Client: The target is Protein LURP-one-related 8-like, and the binder is a 78-residue minibinder.
Target sequence: MPKVYPNETATEQTKSPQHNSDRQVEVLTVWKKSLLFNCNGYTVFDTKGNLVFRVDNYQSGSKKEIVLMNGTGKPLITIRRKRSNFADNWMVFDGETSVTPIFLVKKPVNLLASKDLAHVISCQSINGLNKNLMYEIIGSYAQRCVAVYDNKKRLVAEIQRKEAKTGVSFGGDVFKLTVQPELDQTVAMALVILMEQMFGLRRSISLR
Starting binder: MSEEESRRVKSFIREFRDMKDQLQEAQRRRRRRRDDDDDDDDKYREALKALLEFMAIFAEDFGDNEEFKKDFMKAMRQ

Modelled complex:
């Protein structure tokens, strides 16, 4: 059984001692693969060809648990949906555990926030009941036009369509993730996975 | 070739082989079940799409990297 390894997460952010001196924008190509047996996977490369992240075939069990790994297969975070009669939340955990969530992600309370896709809320609030909004996710995932803003209204990540040098689009399964230095790219990729879980339109067999 | 470069090439080869294997399996299923299953046609198209997406990523992001391409082809002969 693989051990849980704490990794660079947004919680260390934290990266305040590294205020931009050597930090630069990261550009990642996200490839969402549809696999033969109704399984899904992700492969994520940087511009140098390094395999930065992957998600192997994940099972859509009763927990609907997704593990994001680095390029060598080390677990970085776990995403789990917790749904009840009163709430529908996606929880993000450090490592391959589901004991203490780092943050949760949920859809806004309907309609009035017509452009808001999701809110990212810290689970580290001292008050426990007071939810500290960390990020707002805005745009359209179907069009691969998504922006992530922090609590200071700074753009910290963006999902965009990937265009070839010829101008031809790659479609919805290959797209670009741009991450500013202020946001941990592991957290950014977790948000991509959640956008697909919340707003993806894949239906292979079931109509629901 | 550095160990990091070797790891990158191996990762791409794994993705290529996986997509190729899925395409071949989808093609076999489609041929056996003539005219009887739109699901098999859909799976074939999805497998082909995935392989084409891989090739497009490779060409766009690494098409100008001759050393990467050479190492990829060398490792593919295994």
């Amino acid at each position: 059984m693989p051990k849980v390894y704490p990794n660079e997460t947004a919680t260390e952010q934290t990266k305040s001692p590294q205020h931009n001196s050597d930090r630069q924008v990261e550009v990642l190509t996200v490839w969402k693969k549809s696999l033969l047996f109704n399984c899904n996977g992700y492969t994520v490369f940087d511009t140098k060809g390094n395999l930065v992240f992957r998600v192997d075939n994940y099972q859509s069990g009763s927990k609907k648990e997704i593990v994001l790994m680095n390029g060598t297969g080390k677990p970085l975070i776990t995403i789990r949906r917790k749904r009840s009669n009163f709430a529908d939340n996606w929880m993000v955990f450090d490592g391959e555990t589901s004991v203490t969530p780092i943050f949760l992600v949920k859809k806004p309370v309907n309609l009035l926030a017509s452009k808001d896709l999701a809110h990212v809320i810290s689970c580290q609030s001292i008050n426990g009941l007071n939810k500290n909004l960390m990020y707002e996710i805005i745009g359209s995932y179907a069009q691969r036009c998504v922006a992530v803003y922090d609590n200071k209204k700074r753009l910290v990540a963006e999902i965009q369509r990937k265009e070839a040098k010829t101008g031809v689009s790659f479609g919805g399964d290959v797209f670009k993730l741009t991450v500013q230095p202020e946001l941990d790219q592991t957290v950014a990729m977790a948000l991509v996975i959640l956008m697909e879980q919340m707003f993806g339109l894949r239906r292979s067999i079931s109509l629901r | 070739m550095s160990e990091e470069e070797s790891r990158r090439v191996k990762s791409f080869i794994r993705e290529f082989r996986d997509m190729k294997d899925q395409l071949q399996e989808a093609q076999r299923r489609r041929r056996r079940r003539r005219d009887d299953d739109d699901d098999d046609d859909d799976k074939y198209r999805e497998a082909l799409k995935a392989l084409l997406e891989f090739m497009a990523i490779f060409a766009e992001d690494f098409g100008d990297n001759e050393e990467f391409k050479k190492d990829f082809m060398k490792a593919m002969r295994q």
The structures are computed models, and each verdict on binding rests on a predicted score for the interface, not on a measurement. The first mutation is F54H. What does F54 do, and how does the mutant fare?

Consultant: F54 sits on the binder's second helix, with its ring against W31 of the target. Histidine keeps a ring but makes it smaller and more polar. F54H is predicted to be very harmful, and the reference stays as it is. The model settles on no reliable placement for the mutant, so there are no new contacts to read. A likely reason is that a polar ring is a poor substitute for a greasy one against tryptophan.

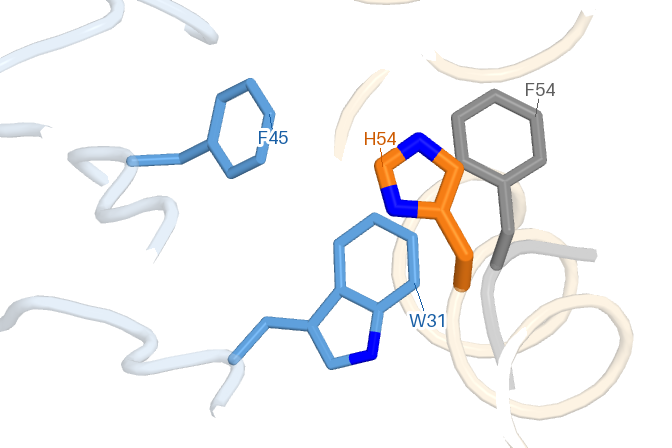
F54H laid onto the earlier design's pose, with the old side chain in gray, the new one in orange and target residues W31 and F45 in blue. The close-ups each come from a single predicted structure, whose polar contacts are dashed; some don't hold up in repeat predictions, and the text doesn't count them.

Client: Next is I57L, one turn further along that helix. It swaps one greasy residue for another of the same size.

Consultant: I57 touches W31 and V174 of the target. Despite the modest change, the mutant is predicted to be very harmful, so isoleucine stays. Again the model gives no dependable pose. Leucine branches at a different point along its side chain, and the site may be sensitive to that shape, though no contacts are available to confirm it.

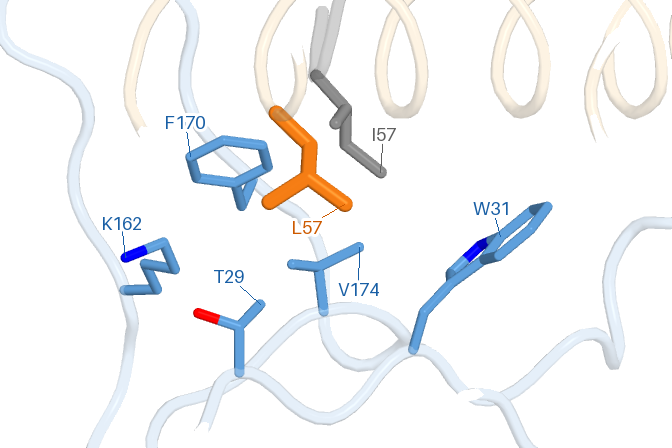
I57L, with target residues T29, W31, K162, F170 and V174.

Client: Back to position 54, this time with F54L. Leucine is nonpolar, but it has no ring. Is that enough against the target's W31?

Consultant: The prediction says no: this mutation, too, is very harmful, and the reference keeps F54. No trustworthy pose emerges. Since leucine is greasy, polarity can't be the objection here; the loss of size and of the aromatic ring is the likelier one.

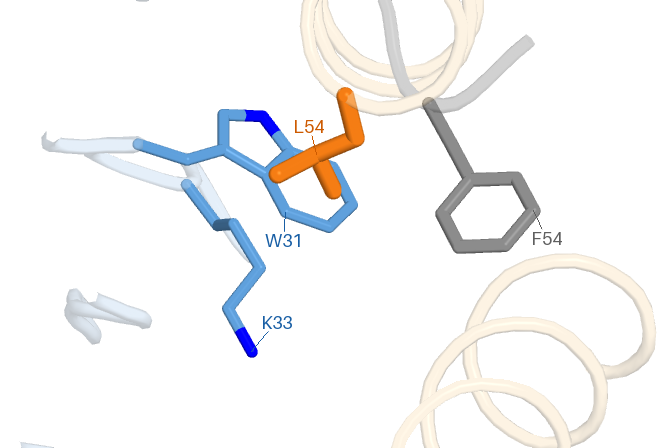
F54L laid onto the earlier design's pose, with target residues W31 and K33.

Client: Now D61F, also on the second helix. What does the aspartate contribute, and what happens when a large aromatic residue replaces it?

Consultant: D61 forms a salt bridge with the target's K162, so the mutation gives up a charge pair. Even so, D61F is predicted to be helpful, and it is carried forward into the reference. The pose shifts, and F61 now lies against F45, T47, K48 and G49 of the target. The binder's E60 takes over the salt bridge with K162, although it loses its contacts with A164 and F170. Probably the broad nonpolar surface of phenylalanine is worth more here than the aspartate's charge, which a neighbor can replace.

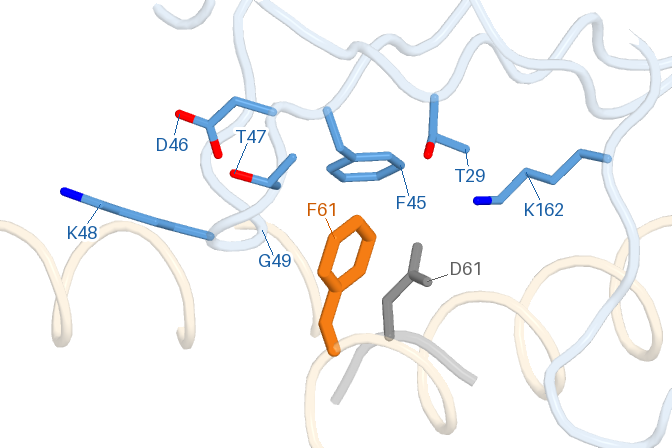
D61F, with target residues T29, F45, D46, T47, K48, G49 and K162.

Client: With F61 in place, the next mutant is F12L, on the first helix. Which target residues does F12 meet?

Consultant: It meets F45 and G49. The mutation is predicted to be harmful, plainly though not drastically, so F12 remains. L12 still reaches F45 but loses G49, and the binder's F61 no longer touches K48. Leucine is smaller and lacks a ring, which likely makes it a weaker partner for the target's phenylalanine.

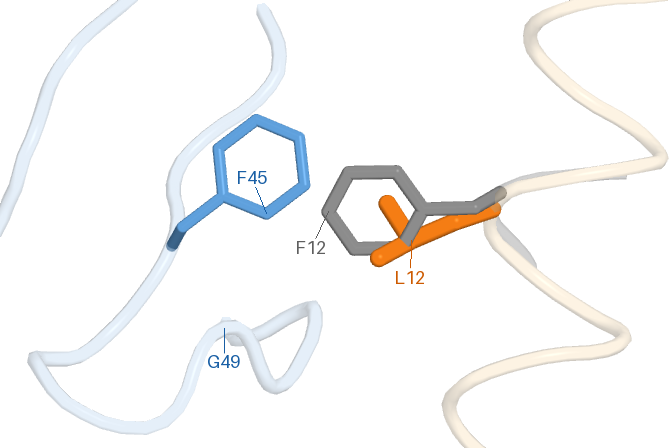
F12L, with target residues F45 and G49.

Client: I57K puts a long, positively charged side chain on the second helix. What surrounds I57 in the present reference?

Consultant: Four target residues: W31, F45, F170 and V174, all nonpolar. I57K is predicted to be very harmful and is not kept. The model finds no convincing pose for it. The likely problem is a charge placed among greasy neighbors that offer it no partner.

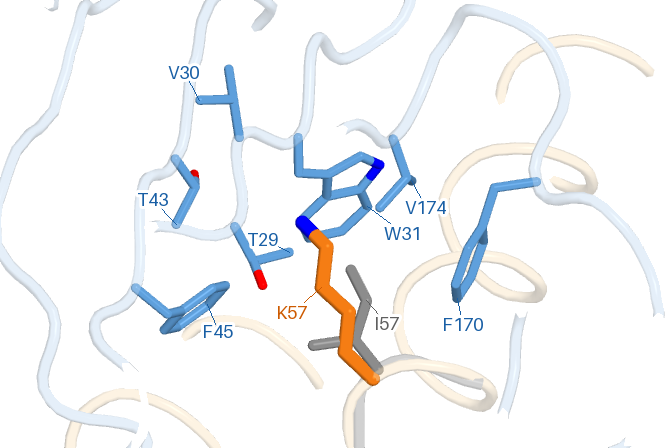
I57K laid onto the earlier design's pose, with target residues T29, V30, W31, T43, F45, F170 and V174.

Client: E60R reverses a charge instead. What does E60 hold on to?

Consultant: Its side chain forms a salt bridge with the target's K162, and it also lies against K165, to which its backbone hydrogen-bonds. Reversing the charge is predicted to be very harmful, and E60 stays. The mutant has no pose worth interpreting, but arginine would bring a positive charge up to two lysines, so repulsion is the natural suspect.

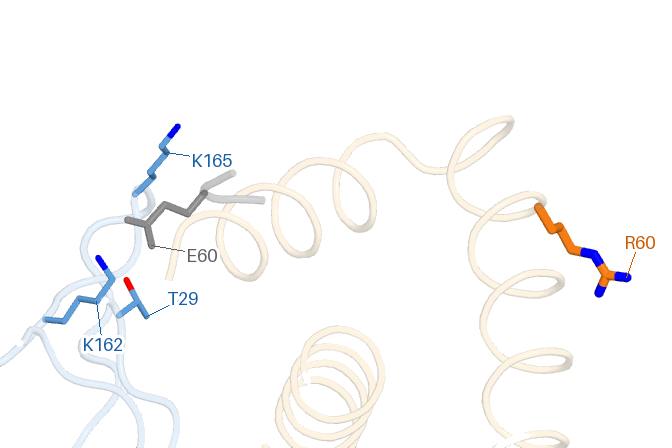
E60R laid onto the earlier design's pose, with target residues T29, K162 and K165.

Client: Then Q22M, on the first helix: a polar side chain traded for a nonpolar one of similar length.

Consultant: In the reference, Q22 makes only slight contact with the target's F37. The mutation is predicted to be harmless, with no real gain, so glutamine is retained. M22 rests against L35. Elsewhere, the binder's E15 gains a hydrogen bond to T43, while A26 lets go of F37 and E53 of D173. These small exchanges seem to cancel out.

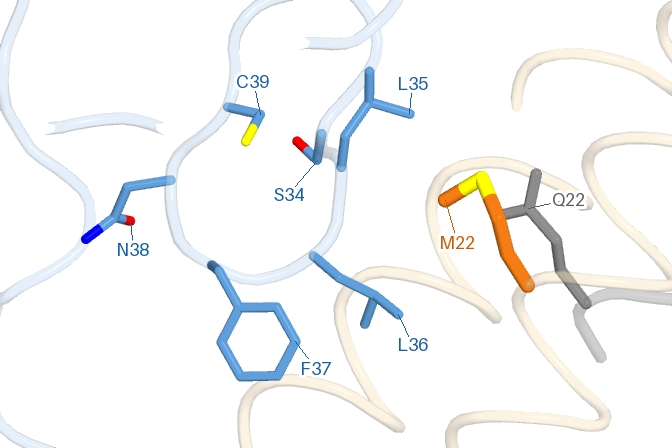
Q22M, with target residues S34, L35, L36, F37, N38 and C39.

Client: At the same position, Q22N stays polar and shortens the side chain. Does that change the picture?

Consultant: Hardly. Starting from the same light touch on F37, Q22N is predicted to be harmless, and the reference is unchanged. N22 lies against L36 and F37 of the target, and E15 gains its hydrogen bond to T43. Against that, the binder's R8 loses a hydrogen bond to the backbone of K48. The gains and losses plausibly offset one another.

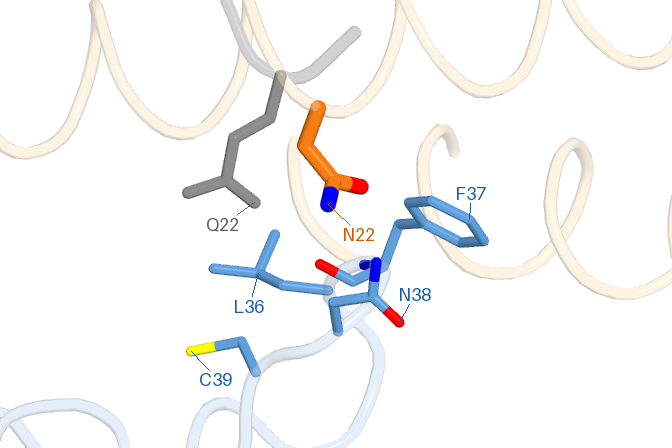
Q22N, with target residues L36, F37, N38 and C39.

Client: M19L is next, also on the first helix. What is M19's role?

Consultant: It rests against W31 of the target. Replacing it with leucine is predicted to be helpful, so L19 joins F61 in the reference. L19 keeps the contact with W31. E15 gains a hydrogen bond to T43, and A26 loses touch with F37. Leucine is less flexible than methionine, so holding it in place may cost less, but the contact list alone can't prove that.

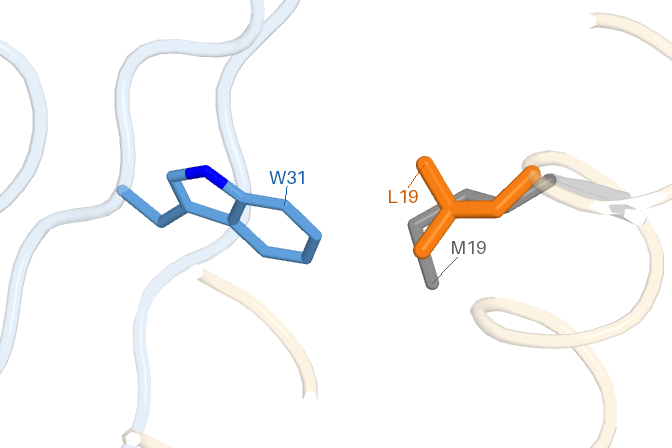
M19L, with target residue W31.

Client: R8A cuts a long charged side chain down to a methyl group. What does R8 reach near the start of the first helix?

Consultant: Its side chain hydrogen-bonds to the backbone of the target's K48 and lies along G49 and N50. The mutation is predicted to be harmful, and R8 is kept. A8 still touches G49 and N50, but it has no polar group in its side chain to replace the hydrogen bond. The binder's E4 also loses its hold on N50. The lost polar contacts probably account for the setback.

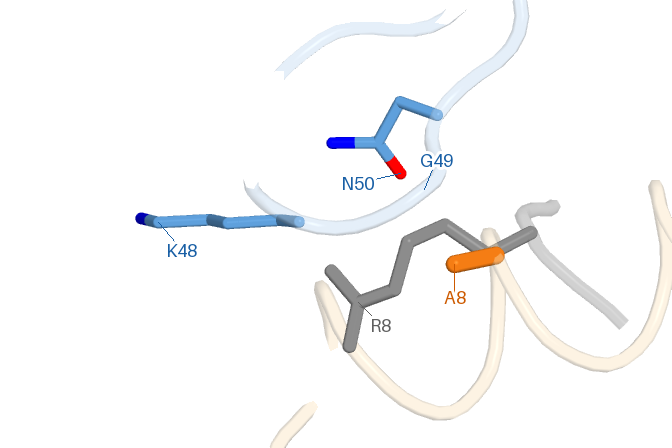
R8A, with target residues K48, G49 and N50.

Client: Let's return to Q22N, now that the reference carries L19. What does Q22 touch in this setting?

Consultant: More than before: it lies against L35 and L36 of the target and hydrogen-bonds to the backbone of L36. This time Q22N is predicted to be helpful, and it is carried forward with F61 and L19. The contacts don't explain why. N22 keeps only L36, the binder's R8 loses its hydrogen bond to K48, and K49 loses a salt bridge with D173. The same mutation made no real difference before L19, so its value appears to depend on context.

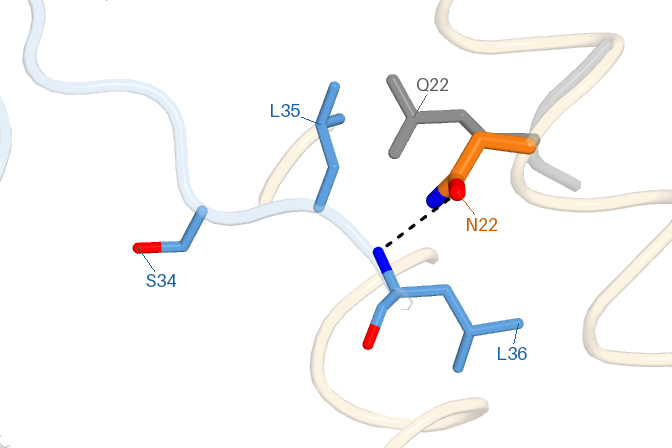
Q22N, with target residues S34, L35 and L36.

Client: F12H revisits the first helix with a polar ring. F12 now sits against the target's F45.

Consultant: The mutant is predicted to be very harmful, so phenylalanine stays. Yet H12 still touches F45, and it even adds a hydrogen bond to the backbone of G49. K49 regains its salt bridge with D173, while E4 loses contact with N50 and E15 its hydrogen bond to T43. A smaller, more polar ring is probably a poorer match for F45, and the new hydrogen bond does not make up for it.

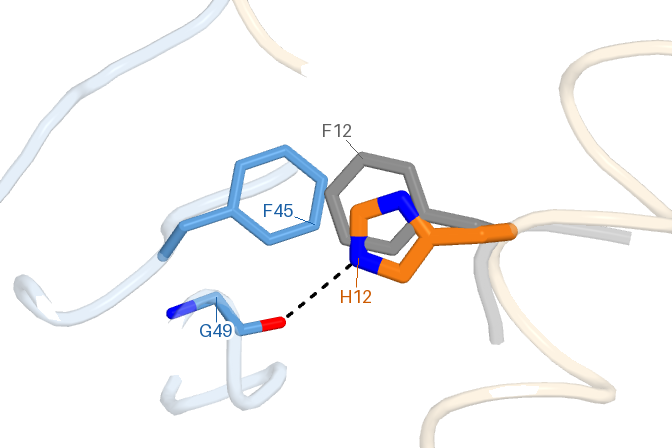
F12H, with target residues F45 and G49.

Client: F54H comes up again, on a reference that now has F61, L19 and N22. F54 still faces the target's W31. Does the new background rescue histidine?

Consultant: It doesn't. The mutation is again predicted to be very harmful, with no reliable pose, and F54 stays. The earlier inference still fits: this spot appears to need a ring that is nonpolar.

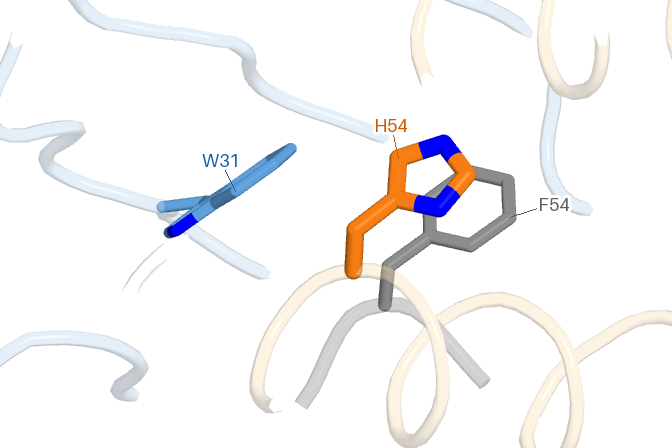
F54H, with target residue W31.

Client: D18I changes a first-helix residue that has no steady contact with the target. Can isoleucine create one?

Consultant: Only a faint one, with L35, and the mutation is predicted to be very harmful. The aspartate remains. The pose shifts: R8 gains contacts with K48 and E15 touches L35, but E4 loses its contact and hydrogen bond with N50. Those exchanges don't account for so large a drop, so the cause stays open.

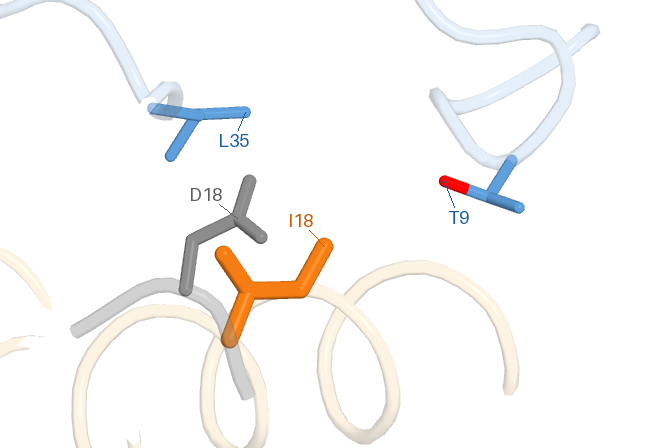
D18I, with target residues T9 and L35.

Client: E15I removes a charge from the first helix. What would be given up?

Consultant: A good deal: a salt bridge with the target's K33, a hydrogen bond to T43, and contact with W31 and T43. Still, the mutation is predicted to be harmless, and since it brings no clear gain, E15 stays. The pose shifts, and I15 lies against L35 and F45. F12 also reaches G49, N22 reaches F37 and K43 hydrogen-bonds to N38, while E4 loses N50. New nonpolar contact seems to compensate for the lost polar links.

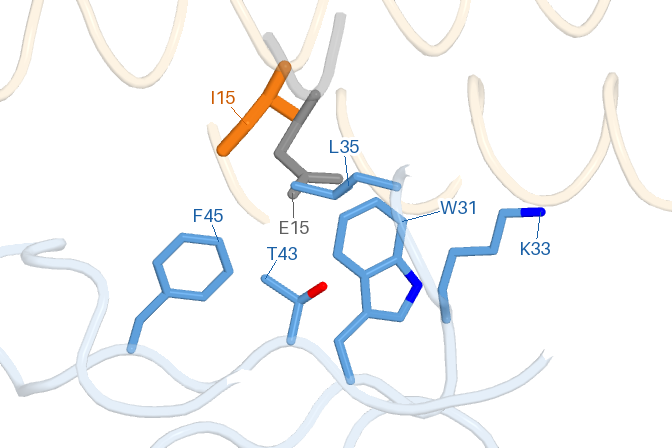
E15I, with target residues W31, K33, L35, T43 and F45.

Client: And R8A once more, on the current reference?

Consultant: Here R8 lies along G49 and N50 of the target and hydrogen-bonds to N50. The mutation is now predicted to be very harmful, a heavier loss than before, and R8 stays. A8 touches only N50. As before, alanine is too short and nonpolar to replace what arginine offers.

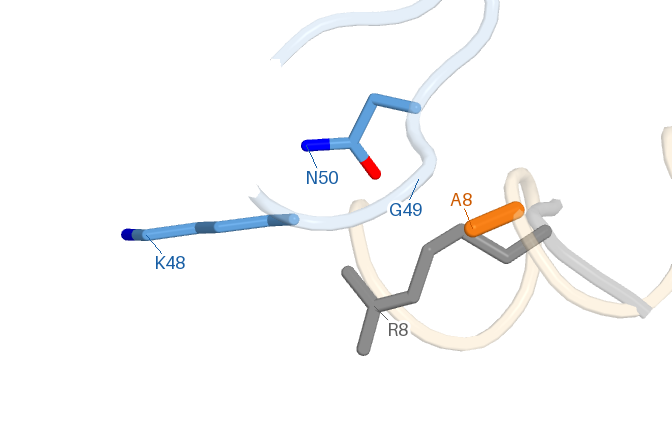
R8A, with target residues K48, G49 and N50.

Client: Which design ends up best, and how does it compare with the start?

Consultant: The one carrying D61F, M19L and Q22N. It is predicted to be far better than the starting binder, with a confidently modelled interface.
Best design: MSEEESRRVKSFIREFRDLKDNLQEAQRRRRRRRDDDDDDDDKYREALKALLEFMAIFAEFFGDNEEFKKDFMKAMRQ

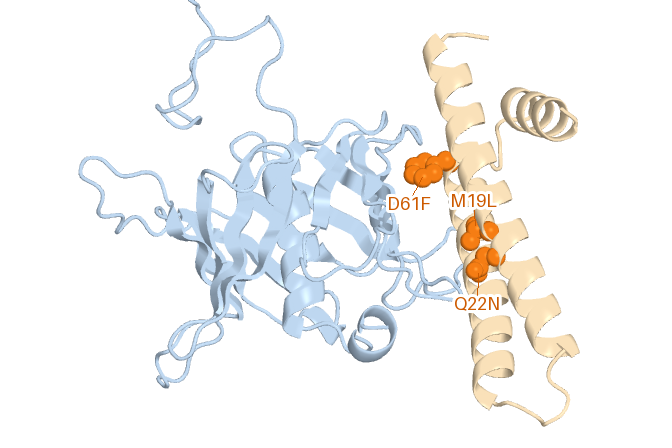
The whole final complex, with the target in pale blue, the binder in pale orange and the side chains that differ from the start as orange spheres.

Client: So what does this target want from a binder?

Consultant: The predictions favor a greasy core around the target's W31 and F45. On the binder, position 54 wants phenylalanine, since both leucine and histidine fail. Position 12 also favors phenylalanine, with leucine the lesser loss. Position 57 wants isoleucine; even leucine fails, and lysine puts a charge in a nonpolar pocket. Phenylalanine at 61 and leucine at 19 both help.

Around that core, charge and polarity matter. Position 60 should stay negative to face K162 and K165, and position 8 favors a long arginine that can hydrogen-bond near K48 to N50. Position 15 tolerates either glutamate or isoleucine. Asparagine at 22 helps only in the later background, so it is a less certain lesson. Avoid polar or charged replacements in the core, positive charge beside the lysines, and isoleucine at 18, even though the contacts leave that last result unexplained.